Target, an ATP-dependent protease La domain protein from Bdellovibrionales (possibly a single domain of it): MEVFLFPLVNVTLFPRTTKPLNIFEPRYLSMIKEAVETQTPIAVGFIEDPSKVTPVRPGETVPFVREVAGYGYAQIIEERLNGTLLVFIQGQGKLRLGKVLDRGTPYMVCEGQIIPEKTVLEPSLRLELNSLHKILTRWIQTHIPDPAQRDIFMRNLTHPEEIVGSFASYLVRDYDLQQMVLEYDDINEKVHFLHRLMESNELTT

Starting design, a 70-residue minibinder: MGEGIIILNLQILTSEKPDDPRTLVLIQVENILGEISFHSFTISRKEVKGMNIKETFKEIYRRIIEEIEK

The predicted pose of the binder on its target:
Amino acid sequence: MEVFLFPLVNVTLFPRTTKPLNIFEPRYLSMIKEAVETQTPIAVGFIEDPSKVTPVRPGETVPFVREVAGYGYAQIIEERLNGTLLVFIQGQGKLRLGKVLDRGTPYMVCEGQIIPEKTVLEPSLRLELNSLHKILTRWIQTHIPDPAQRDIFMRNLTHPEEIVGSFASYLVRDYDLQQMVLEYDDINEKVHFLHRLMESNELTT
Amino acid sequence: MGEGIIILNLQILTSEKPDDPRTLVLIQVENILGEISFHSFTISRKEVKGMNIKETFKEIYRRIIEEIEK
Repeated sequence: MEVFLFPLVNVTLFPRTTKPLNIFEPRYLSMIKEAVETQTPIAVGFIEDPSKVTPVRPGETVPFVREVAGYGYAQIIEERLNGTLLVFIQGQGKLRLGKVLDRGTPYMVCEGQIIPEKTVLEPSLRLELNSLHKILTRWIQTHIPDPAQRDIFMRNLTHPEEIVGSFASYLVRDYDLQQMVLEYDDINEKVHFLHRLMESNELTT
Repeated sequence: MGEGIIILNLQILTSEKPDDPRTLVLIQVENILGEISFHSFTISRKEVKGMNIKETFKEIYRRIIEEIEK
């Protein structure tokens, strides 16, 4: 498939999350407007090291973004008087970025291949998932004092991928580790990885 | 003001309770000092009745800014 690439430093777009963005650069204003008009997905390319950003030519892969990117569709929420845009990108899934295509645009257009995820939890990892869920539940109780609000959140944490996604989004504060969670294709790998981080007390570094 | 504040995470979740359907908005932010805070609010169906999806998201964003600035 064809996708528009939005490279961002330390940003991972998880499925079922929304990324609010203020768009001010002319090339990305053009990208958003075209993406909305043509219903073209936007891939959020994770930049680990902004000093490695370099021009990329058609036919090359983008060396300064992670190969796996979250993708979603943009909604323009507001166009401001100064011409900037407030945009929500709603995460739909993830893809593997391929080569840059020659489209004559000021922004990169890439090949993208949707990555299917294995979402079936092996029985041997049920206790580990339950441990993650309990930690997340305790975190929710600490940060959401309203019981009605907590109930809504908890009702959205019934599937392993929902638990893992929210755990990674809120409790994993290291940007590189967040991106690593996205890059696993199997829910069982994600559960194992997060459980090891929790046991080693590495969630917040 | 929301200046110098970065929204780290935003989730928009719905409740399907028949008697009072609500949308839960969850926001995690980082301030200029690097301190992380978490905010949440609900919007009832009545409050956004007659709005299309763009209007609803604009109202959600307005309330996000209001909530962060409390």

The binder meets the target with three strands and a helix. Its first strand pairs with the target strand around Thr18 and Lys19. The binder's sheet covers a largely helical patch that includes target Trp139, Ile152, Phe153 and Tyr170, while its helix lies against the target's sheet at Ile77, Leu86 and Phe88.

All structures and effects on binding here are a prediction model's presumably reasonable guesses, and none has been measured. Each variant is compared with its parent, the best design up to that point.

## Leu24Ser and Leu26Arg

Both leucines sit on the binder's second strand, Leu24 against target Gln149, Ile152 and Phe153, and Leu26 against Phe153. In silico, Leu24Ser with Leu26Arg should sharply lower affinity.

Neither new residue keeps a stable contact, and the binder docks differently. A small polar group and a long charged one are probably poor cover for this hydrophobic patch.

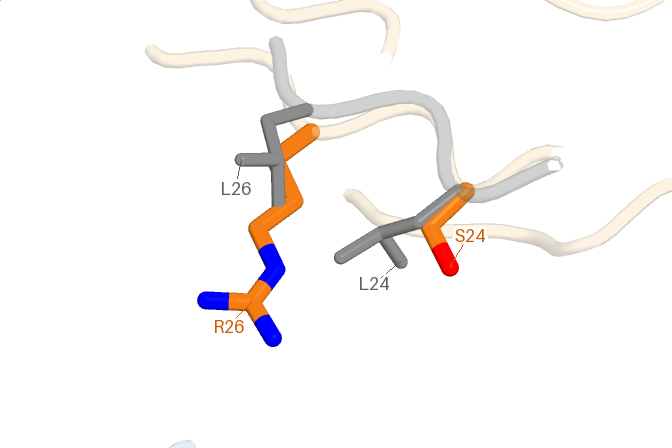
Leu24Ser and Leu26Arg with the parent laid onto the new pose, old side chains gray and new ones orange; target residues, blue elsewhere, are too distant to draw. Dashes in these pictures mark polar contacts in a single prediction; a bond that most other predictions lack is treated as absent in the text.

## Leu13Ser and Lys54Ile

Leu13, on the binder's first strand, rests on target Phe153 and Asn156, while Lys54 in its helix grazes target Ile76 and Ile77. From what the model says, Leu13Ser with Lys54Ile likely diminishes binding greatly.

Ser13 only brushes target Ile152 and Asn156, and Ile54 remains peripheral. Losing the leucine's contact with target Phe153 is a plausible cause, though the two effects cannot be separated.

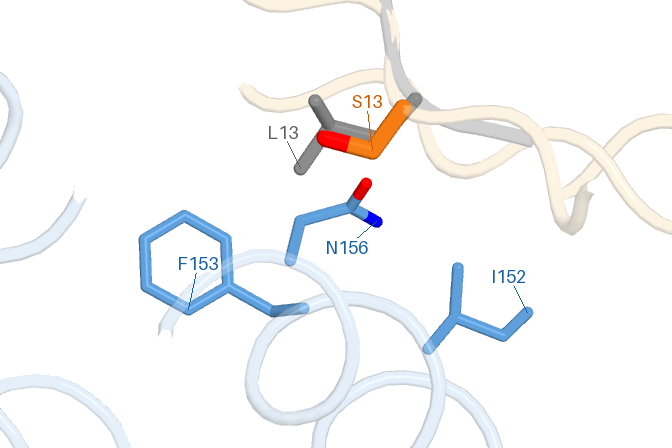
Leu13Ser beside target Ile152, Phe153 and Asn156.

## Leu13Ser and Phe41Asn

Leu13Ser now comes with Phe41Asn, at a third-strand position that skims target Gln149. If both are made, binding is predicted to be much poorer.

Ser13 touches target Ile152 and Asn156 but not Phe153, and Asn41 stays marginal. Binder Leu10 also loses its backbone hydrogen bond to target Thr18. As the substitution shared with the previous variant, Leu13Ser is the stronger suspect.

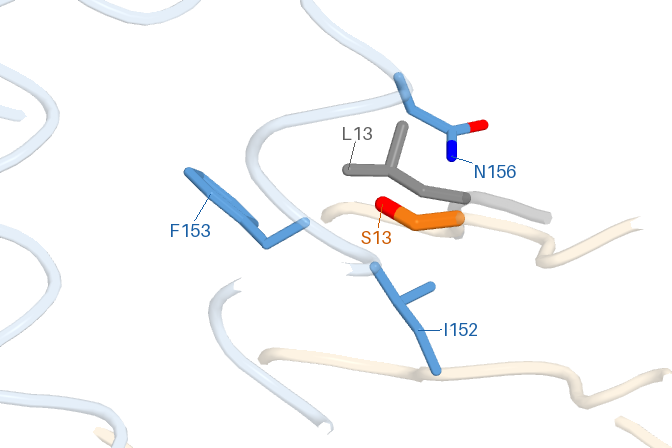
Leu13Ser in this variant, with target Ile152, Phe153 and Asn156.

## Leu8Tyr and Leu13Arg

Leu8Tyr enlarges a first-strand residue in faint contact with target Lys19 and Tyr175, and Leu13Arg replaces the leucine over target Phe153 and Asn156. What this variant is expected to do to binding is reduce it severely.

No reliable docking emerges, so contacts cannot explain the result. A charge facing the target's hydrophobic patch is one possible cause.

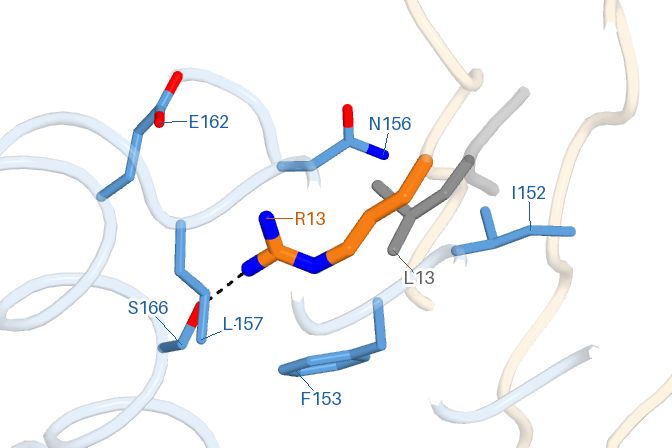
Leu13Arg among target residues including Phe153, Asn156, Glu162 and Ser166.

## Gln28Tyr and Phe41Leu

Second-strand Gln28 lies against target Tyr170 and hydrogen bonds to its backbone, while binder Phe41 scarcely reaches target Gln149. In silico, Gln28Tyr with Phe41Leu should lower affinity substantially.

Tyr28 only grazes target Tyr170 and Arg173, and Leu41 remains at the margin. Binder Asn9 also loses its hold on target Ser169 and Tyr170. The rigid ring may fit poorly where a slender amide reaches the backbone.

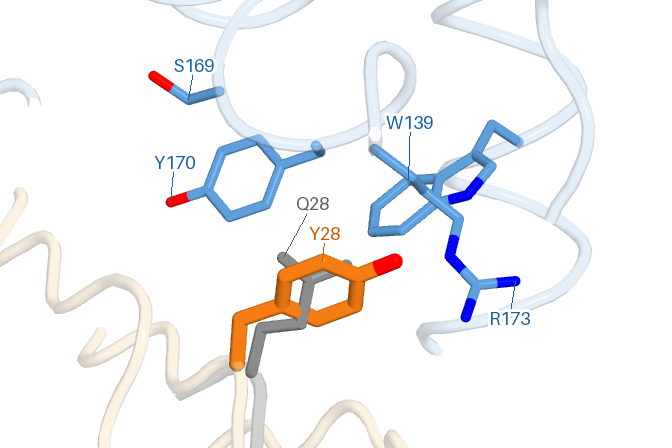
Gln28Tyr with target Trp139, Ser169, Tyr170 and Arg173.

## Asn9Ser and Val29Thr

First-strand Asn9 touches target Ser169 and Tyr170 and hydrogen bonds to the Ser169 backbone. Binder Val29 has no persistent target contact. From what the model says, Asn9Ser with Val29Thr likely has little effect on binding, and the parent is kept.

Ser9 retains only faint contact with those residues, and Thr29 stays out of the interface. The asparagine's hydrogen bond appears dispensable.

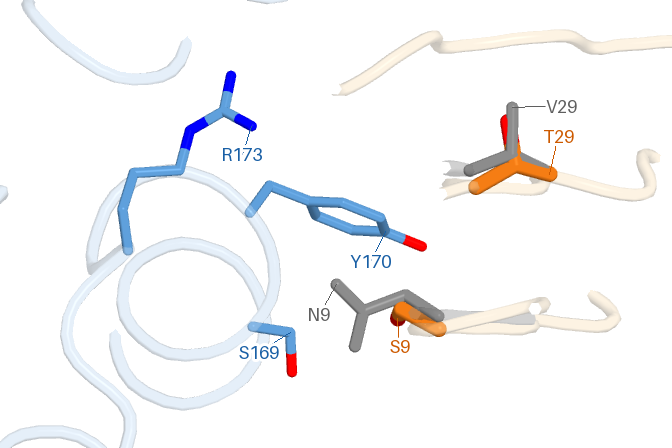
Asn9Ser and Val29Thr with target Ser169, Tyr170 and Arg173.

## Ile7Val and Leu13Arg

Binder Ile7 rests on target Pro20 and makes a backbone hydrogen bond to Lys19, while binder Leu13 covers target Phe153 and Asn156. With Ile7Val and Leu13Arg, binding is expected to be far poorer.

Val7 keeps the proline contact but loses the bond. Arg13 touches target Phe153 and hydrogen bonds to Ser166, so merely reaching Phe153 may not suffice. The cost of partly burying a charge could outweigh the new bond.

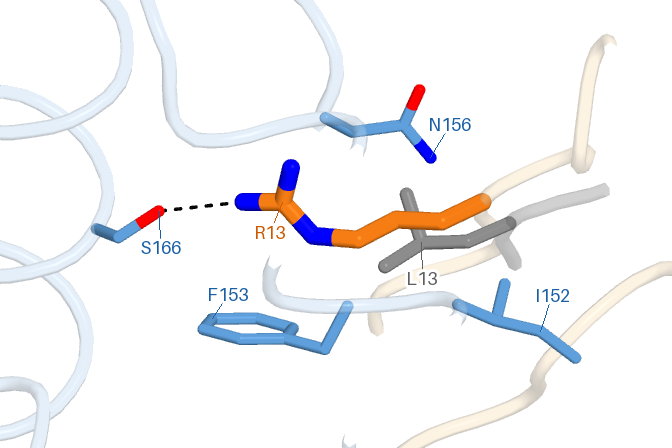
Leu13Arg with target Ile152, Phe153, Asn156 and Ser166.

## Leu8Val and Leu26Asp

Leu8Val trims a residue that brushes target Lys19 and Tyr175, and Leu26Asp replaces a leucine lying on target Phe153. The predicted effect on binding, relative to the parent, is a large reduction.

The binder cannot be placed with confidence. Asp26 is the likelier cause on chemical grounds, since a carboxylate sheds water reluctantly and gains little from a phenyl ring.

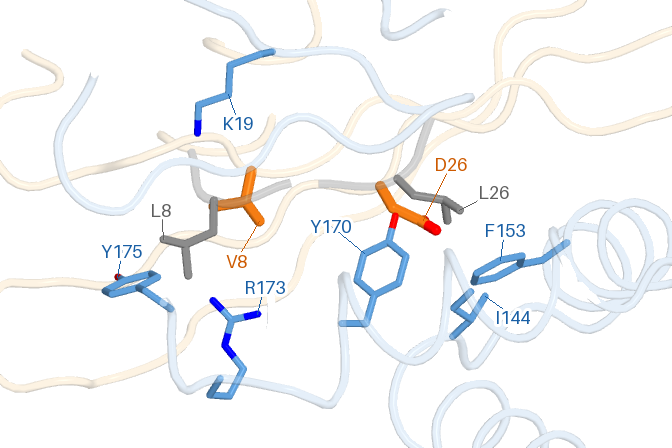
Leu8Val and Leu26Asp laid onto the parent's pose, with target residues including Lys19, Phe153 and Tyr175.

## Leu26Tyr and Phe38Gln

Binder Leu26 contacts target Phe153, and third-strand Phe38 nestles among target Trp139, His143, Ile144 and Tyr170. In silico, Leu26Tyr with Phe38Gln should lower affinity steeply.

Gln38 keeps only target His143, while Tyr26 leaves Phe153 for Trp139, Ile144 and Tyr170. The backbone bond from binder Leu10 to target Thr18 disappears too. The tyrosine seems to fill in for the missing phenylalanine without preserving the overall fit.

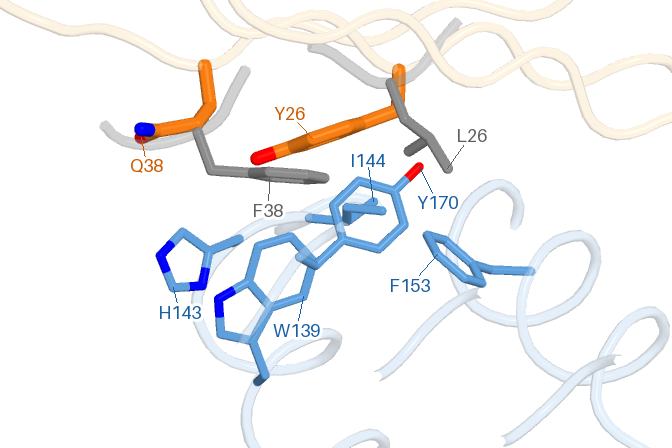
Leu26Tyr and Phe38Gln with target Trp139, His143, Ile144, Phe153 and Tyr170.

## Leu10Gln and Arg22Tyr

Binder Leu10 pairs its backbone with target Thr18 and sits against Thr18, Pro20 and Phe88. Second-strand Arg22 skims target Ile152. From what the model says, Leu10Gln with Arg22Tyr likely weakens binding a great deal.

Gln10 keeps the pairing but loses target Phe88. Tyr22 settles on target Ile152 as binder Ser15 leaves it. Strand pairing alone probably cannot make up for a polar side chain in this nonpolar spot.

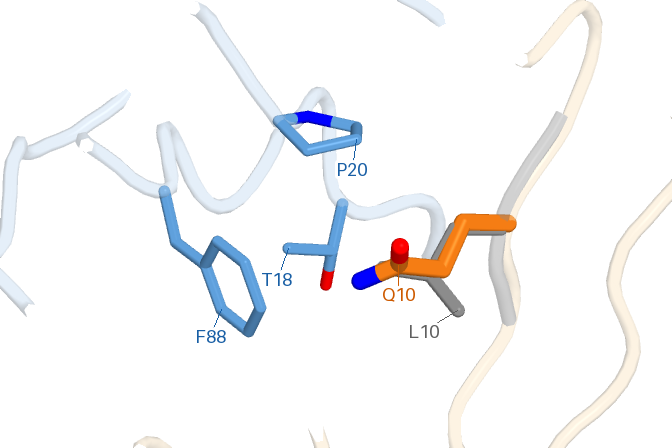
Leu10Gln with target Thr18, Pro20 and Phe88.

## Asn9Tyr and Phe57Gln

Binder Asn9 meets target Ser169 and Tyr170, and Phe57, in the binder's helix, spreads across target Gln75, Ile77, Phe88 and Gln90. If Asn9Tyr and Phe57Gln are made, computed binding is much poorer.

Tyr9 lies against target Thr17 and Ser169. Gln57 hydrogen bonds to target Gln75 and keeps Ile77, but gives up Phe88 and Gln90. The lost aromatic packing may dominate, though the bulk of Tyr9 could contribute.

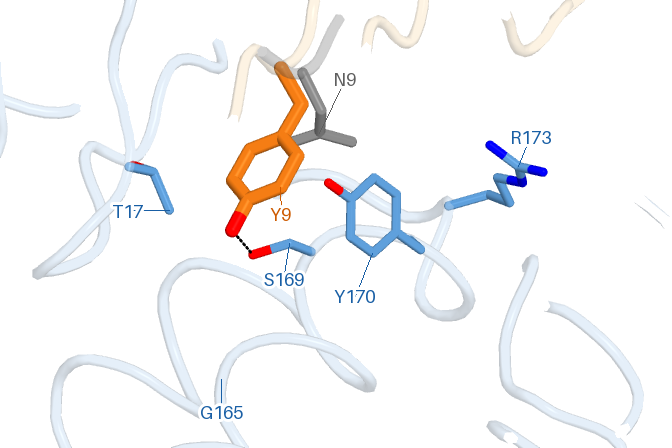
Asn9Tyr with target residues including Thr17, Ser169 and Tyr170.

## Leu8Asp and Ser40Tyr

Binder Leu8 grazes target Lys19 and Tyr175, and third-strand Ser40 hydrogen bonds to target Gln149. What Leu8Asp with Ser40Tyr does to modelled binding is reduce it heavily.

Asp8 gains a backbone bond to target Lys19 and a salt bridge with Arg173. Tyr40 trades the serine's bond for contact with target Ile144, Pro145 and Gln149. However, binder Leu24 loses target Gln149 and binder Ile36 loses target Arg173, so the new contacts may simply displace better ones.

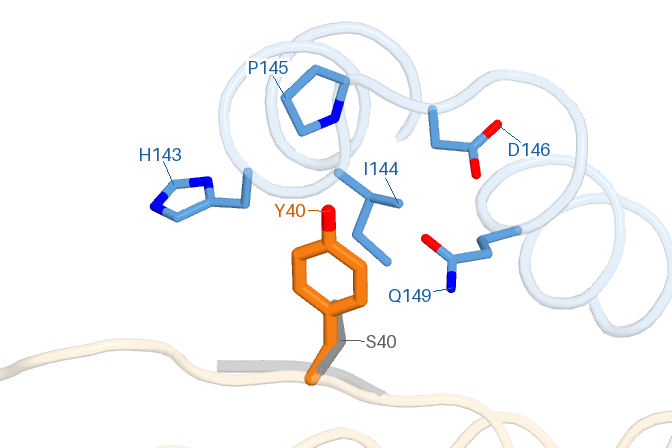
Ser40Tyr with target residues including Ile144, Pro145 and Gln149.

## Asn9Ile and Leu10Tyr

Asn9Ile replaces the amide beside target Ser169 and Tyr170, and Leu10Tyr enlarges the residue on target Thr18, Pro20 and Phe88. In silico, the pair should lower affinity, though less drastically than the preceding variant.

Tyr10 keeps the leucine's partners, while Ile9 adds target Thr17 and lacks the hydrogen bond. A salt bridge from binder Lys17 to target Asp151 is also lost. These contacts offer no clear explanation, but tyrosine may be an awkward size here.

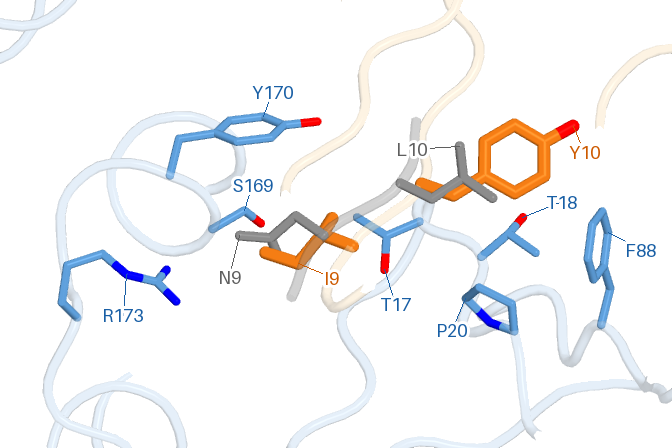
Leu10Tyr and Asn9Ile with target residues including Thr18, Pro20, Phe88 and Tyr170.

## Leu24His and Phe57Ser

Binder Leu24 covers target Gln149, Ile152 and Phe153, and binder Phe57 covers the target sheet around Ile77 and Phe88. From what the model says, Leu24His with Phe57Ser likely diminishes binding severely.

There is no trustworthy pose to inspect. Weakening two separate hydrophobic contacts at once may leave too little to orient the binder.

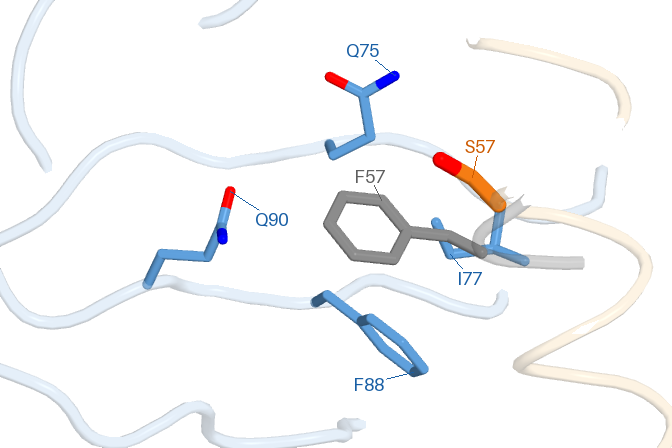
Phe57Ser laid onto the parent's pose, with target Gln75, Ile77, Phe88 and Gln90.

## Asn9Gln and Lys54Arg

Binder Asn9 hydrogen bonds to target Ser169 and touches Tyr170, while binder Lys54 brushes target Ile76 and Ile77. If Asn9Gln and Lys54Arg are made, binding is predicted to be better, and this variant becomes the parent.

Gln9 touches target Ser169 and Tyr170 without the hydrogen bond, and Arg54 bonds to the backbone of target Ile76. Arginine's reach and multiple donors may help secure the helix, although neither substitution is tested alone.

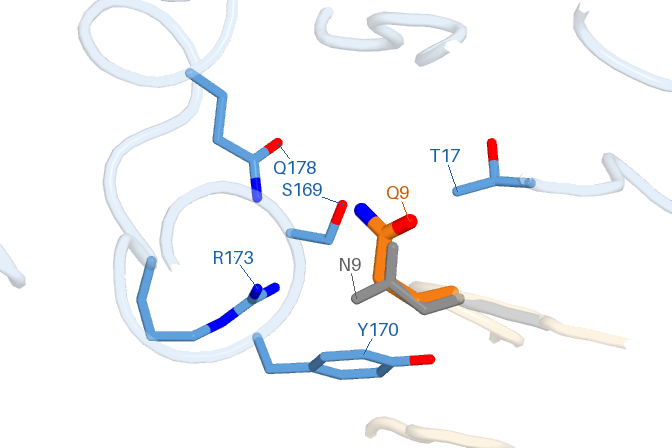
Asn9Gln with target residues including Thr17, Ser169 and Tyr170.

## Ile7Trp and Leu10Ala

Binder Ile7 and Leu10 both rest on target Pro20 and make backbone bonds to its strand, with Leu10 also against target Thr18 and Phe88. Relative to the new parent, Ile7Trp with Leu10Ala is expected to reduce binding greatly.

Trp7 stays on the proline but loses its bond to target Lys19. Ala10 keeps its backbone bond, yet its packing shrinks to target Pro20 alone. As with Leu10Gln, losing target Phe88 is a plausible cause.

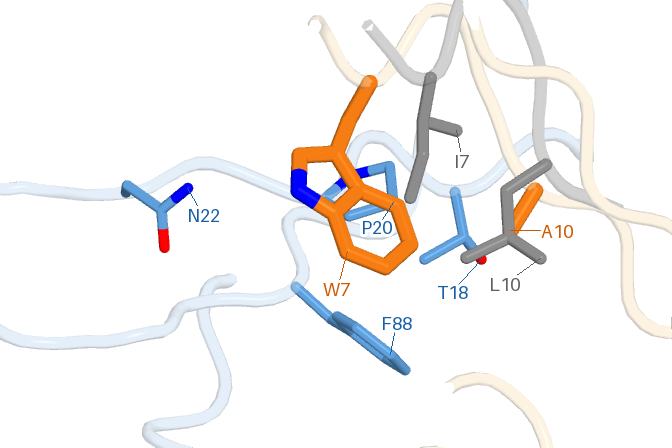
Leu10Ala and Ile7Trp with target Thr18, Pro20, Asn22 and Phe88.

## Ile12Met and Glu16Lys

First-strand Ile12 skims target Thr18 and Phe88, and Glu16, in the following binder loop, has no lasting target contact. In silico, Ile12Met with Glu16Lys should raise affinity, and both are carried forward.

Met12 only grazes target Phe88, whereas Lys16 lies along target Asn156 and forms a salt bridge with Glu162. Binder Thr14 gains a backbone bond to target Asn156, and binder Gln9 shifts from target Ser169 and Tyr170 to Thr17. Charge complementarity is the likeliest reason, but a role for Met12 cannot be excluded.

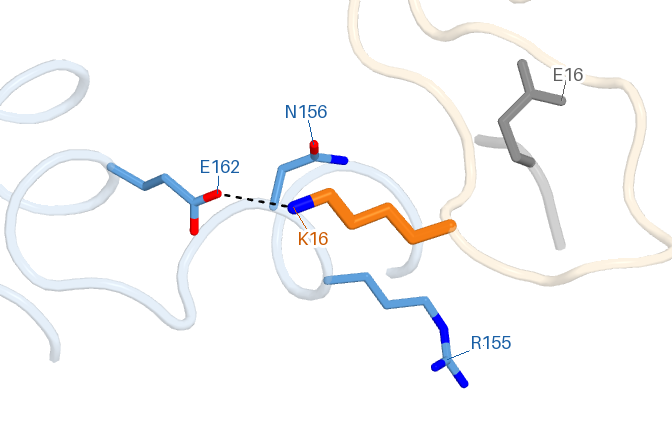
Glu16Lys with the parent laid onto the new pose, beside target Arg155, Asn156 and Glu162.

## Gln11Lys and Leu24Arg

First-strand Gln11 hydrogen bonds to target Tyr170, and binder Leu24 sits on target Gln149, Ile152 and Phe153. From what the model says, Gln11Lys with Leu24Arg likely diminishes binding sharply, so the parent stands.

The docking is too uncertain to yield contacts. Two added positive charges facing a largely nonpolar surface are probably costly to bury.

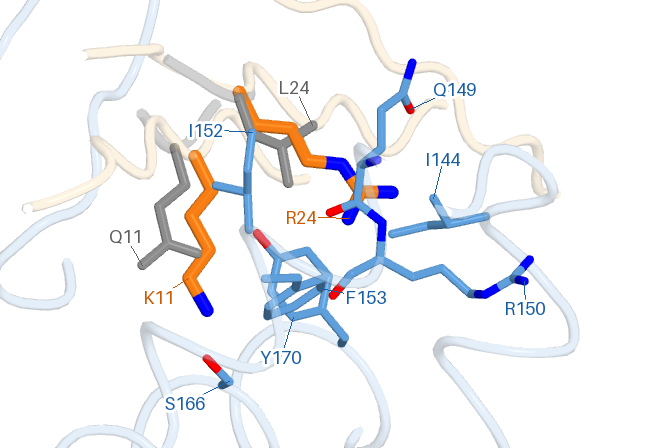
Leu24Arg and Gln11Lys laid onto the parent's pose, with target residues including Gln149, Ile152, Phe153 and Tyr170.

## The design and the site

The best design carries Asn9Gln, Ile12Met, Glu16Lys and Lys54Arg. It is predicted to bind far better than the start, with a confidently modelled interface.

Its sequence: MGEGIIILQLQMLTSKKPDDPRTLVLIQVENILGEISFHSFTISRKEVKGMNIRETFKEIYRRIIEEIEK

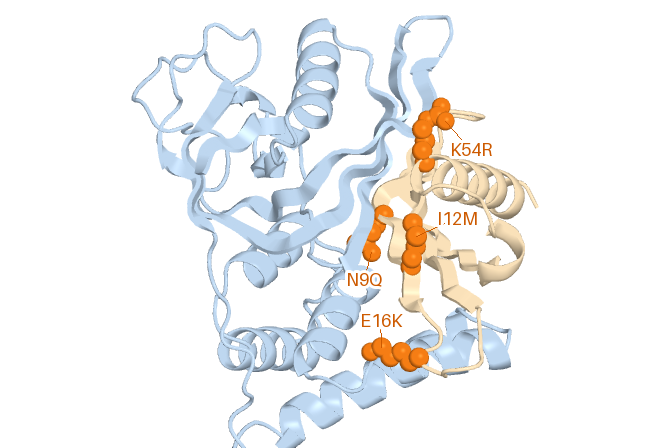
The whole final complex, with the target pale blue, the binder pale orange and the side chains that differ from the start as orange spheres.

The predictions favor a binder that pairs its first strand with target Thr18 and Lys19 and covers the hydrophobic surfaces on either side. On one side, binder Leu10, Phe57 and Tyr61 gather around target Phe88. On the other, binder leucines 13, 24 and 26 cover target Phe153, and binder Phe38 meets target Trp139, His143 and Tyr170. Because substitutions come in pairs, each position's preference is an inference, but leucine-sized nonpolar side chains at 10, 13, 24 and 26 and aromatic rings at 38 and 57 look best.

Around this core, the predictions favor polar binder residues that reach a specific partner: Lys16 for target Glu162, Arg54 for the backbone of target Ile76, Gln11 and Gln28 near target Tyr170, and Ser40 for target Gln149. The Arg54 bond is less certain, since it is not among the final complex's contacts. Binder position 9 accepts asparagine, serine or glutamine.

The predictions disfavor charged, polar or very small replacements at the hydrophobic positions, and tyrosine in place of binder Gln28 or Ser40. New hydrogen bonds and salt bridges appear to help only while the hydrophobic contacts stay in place.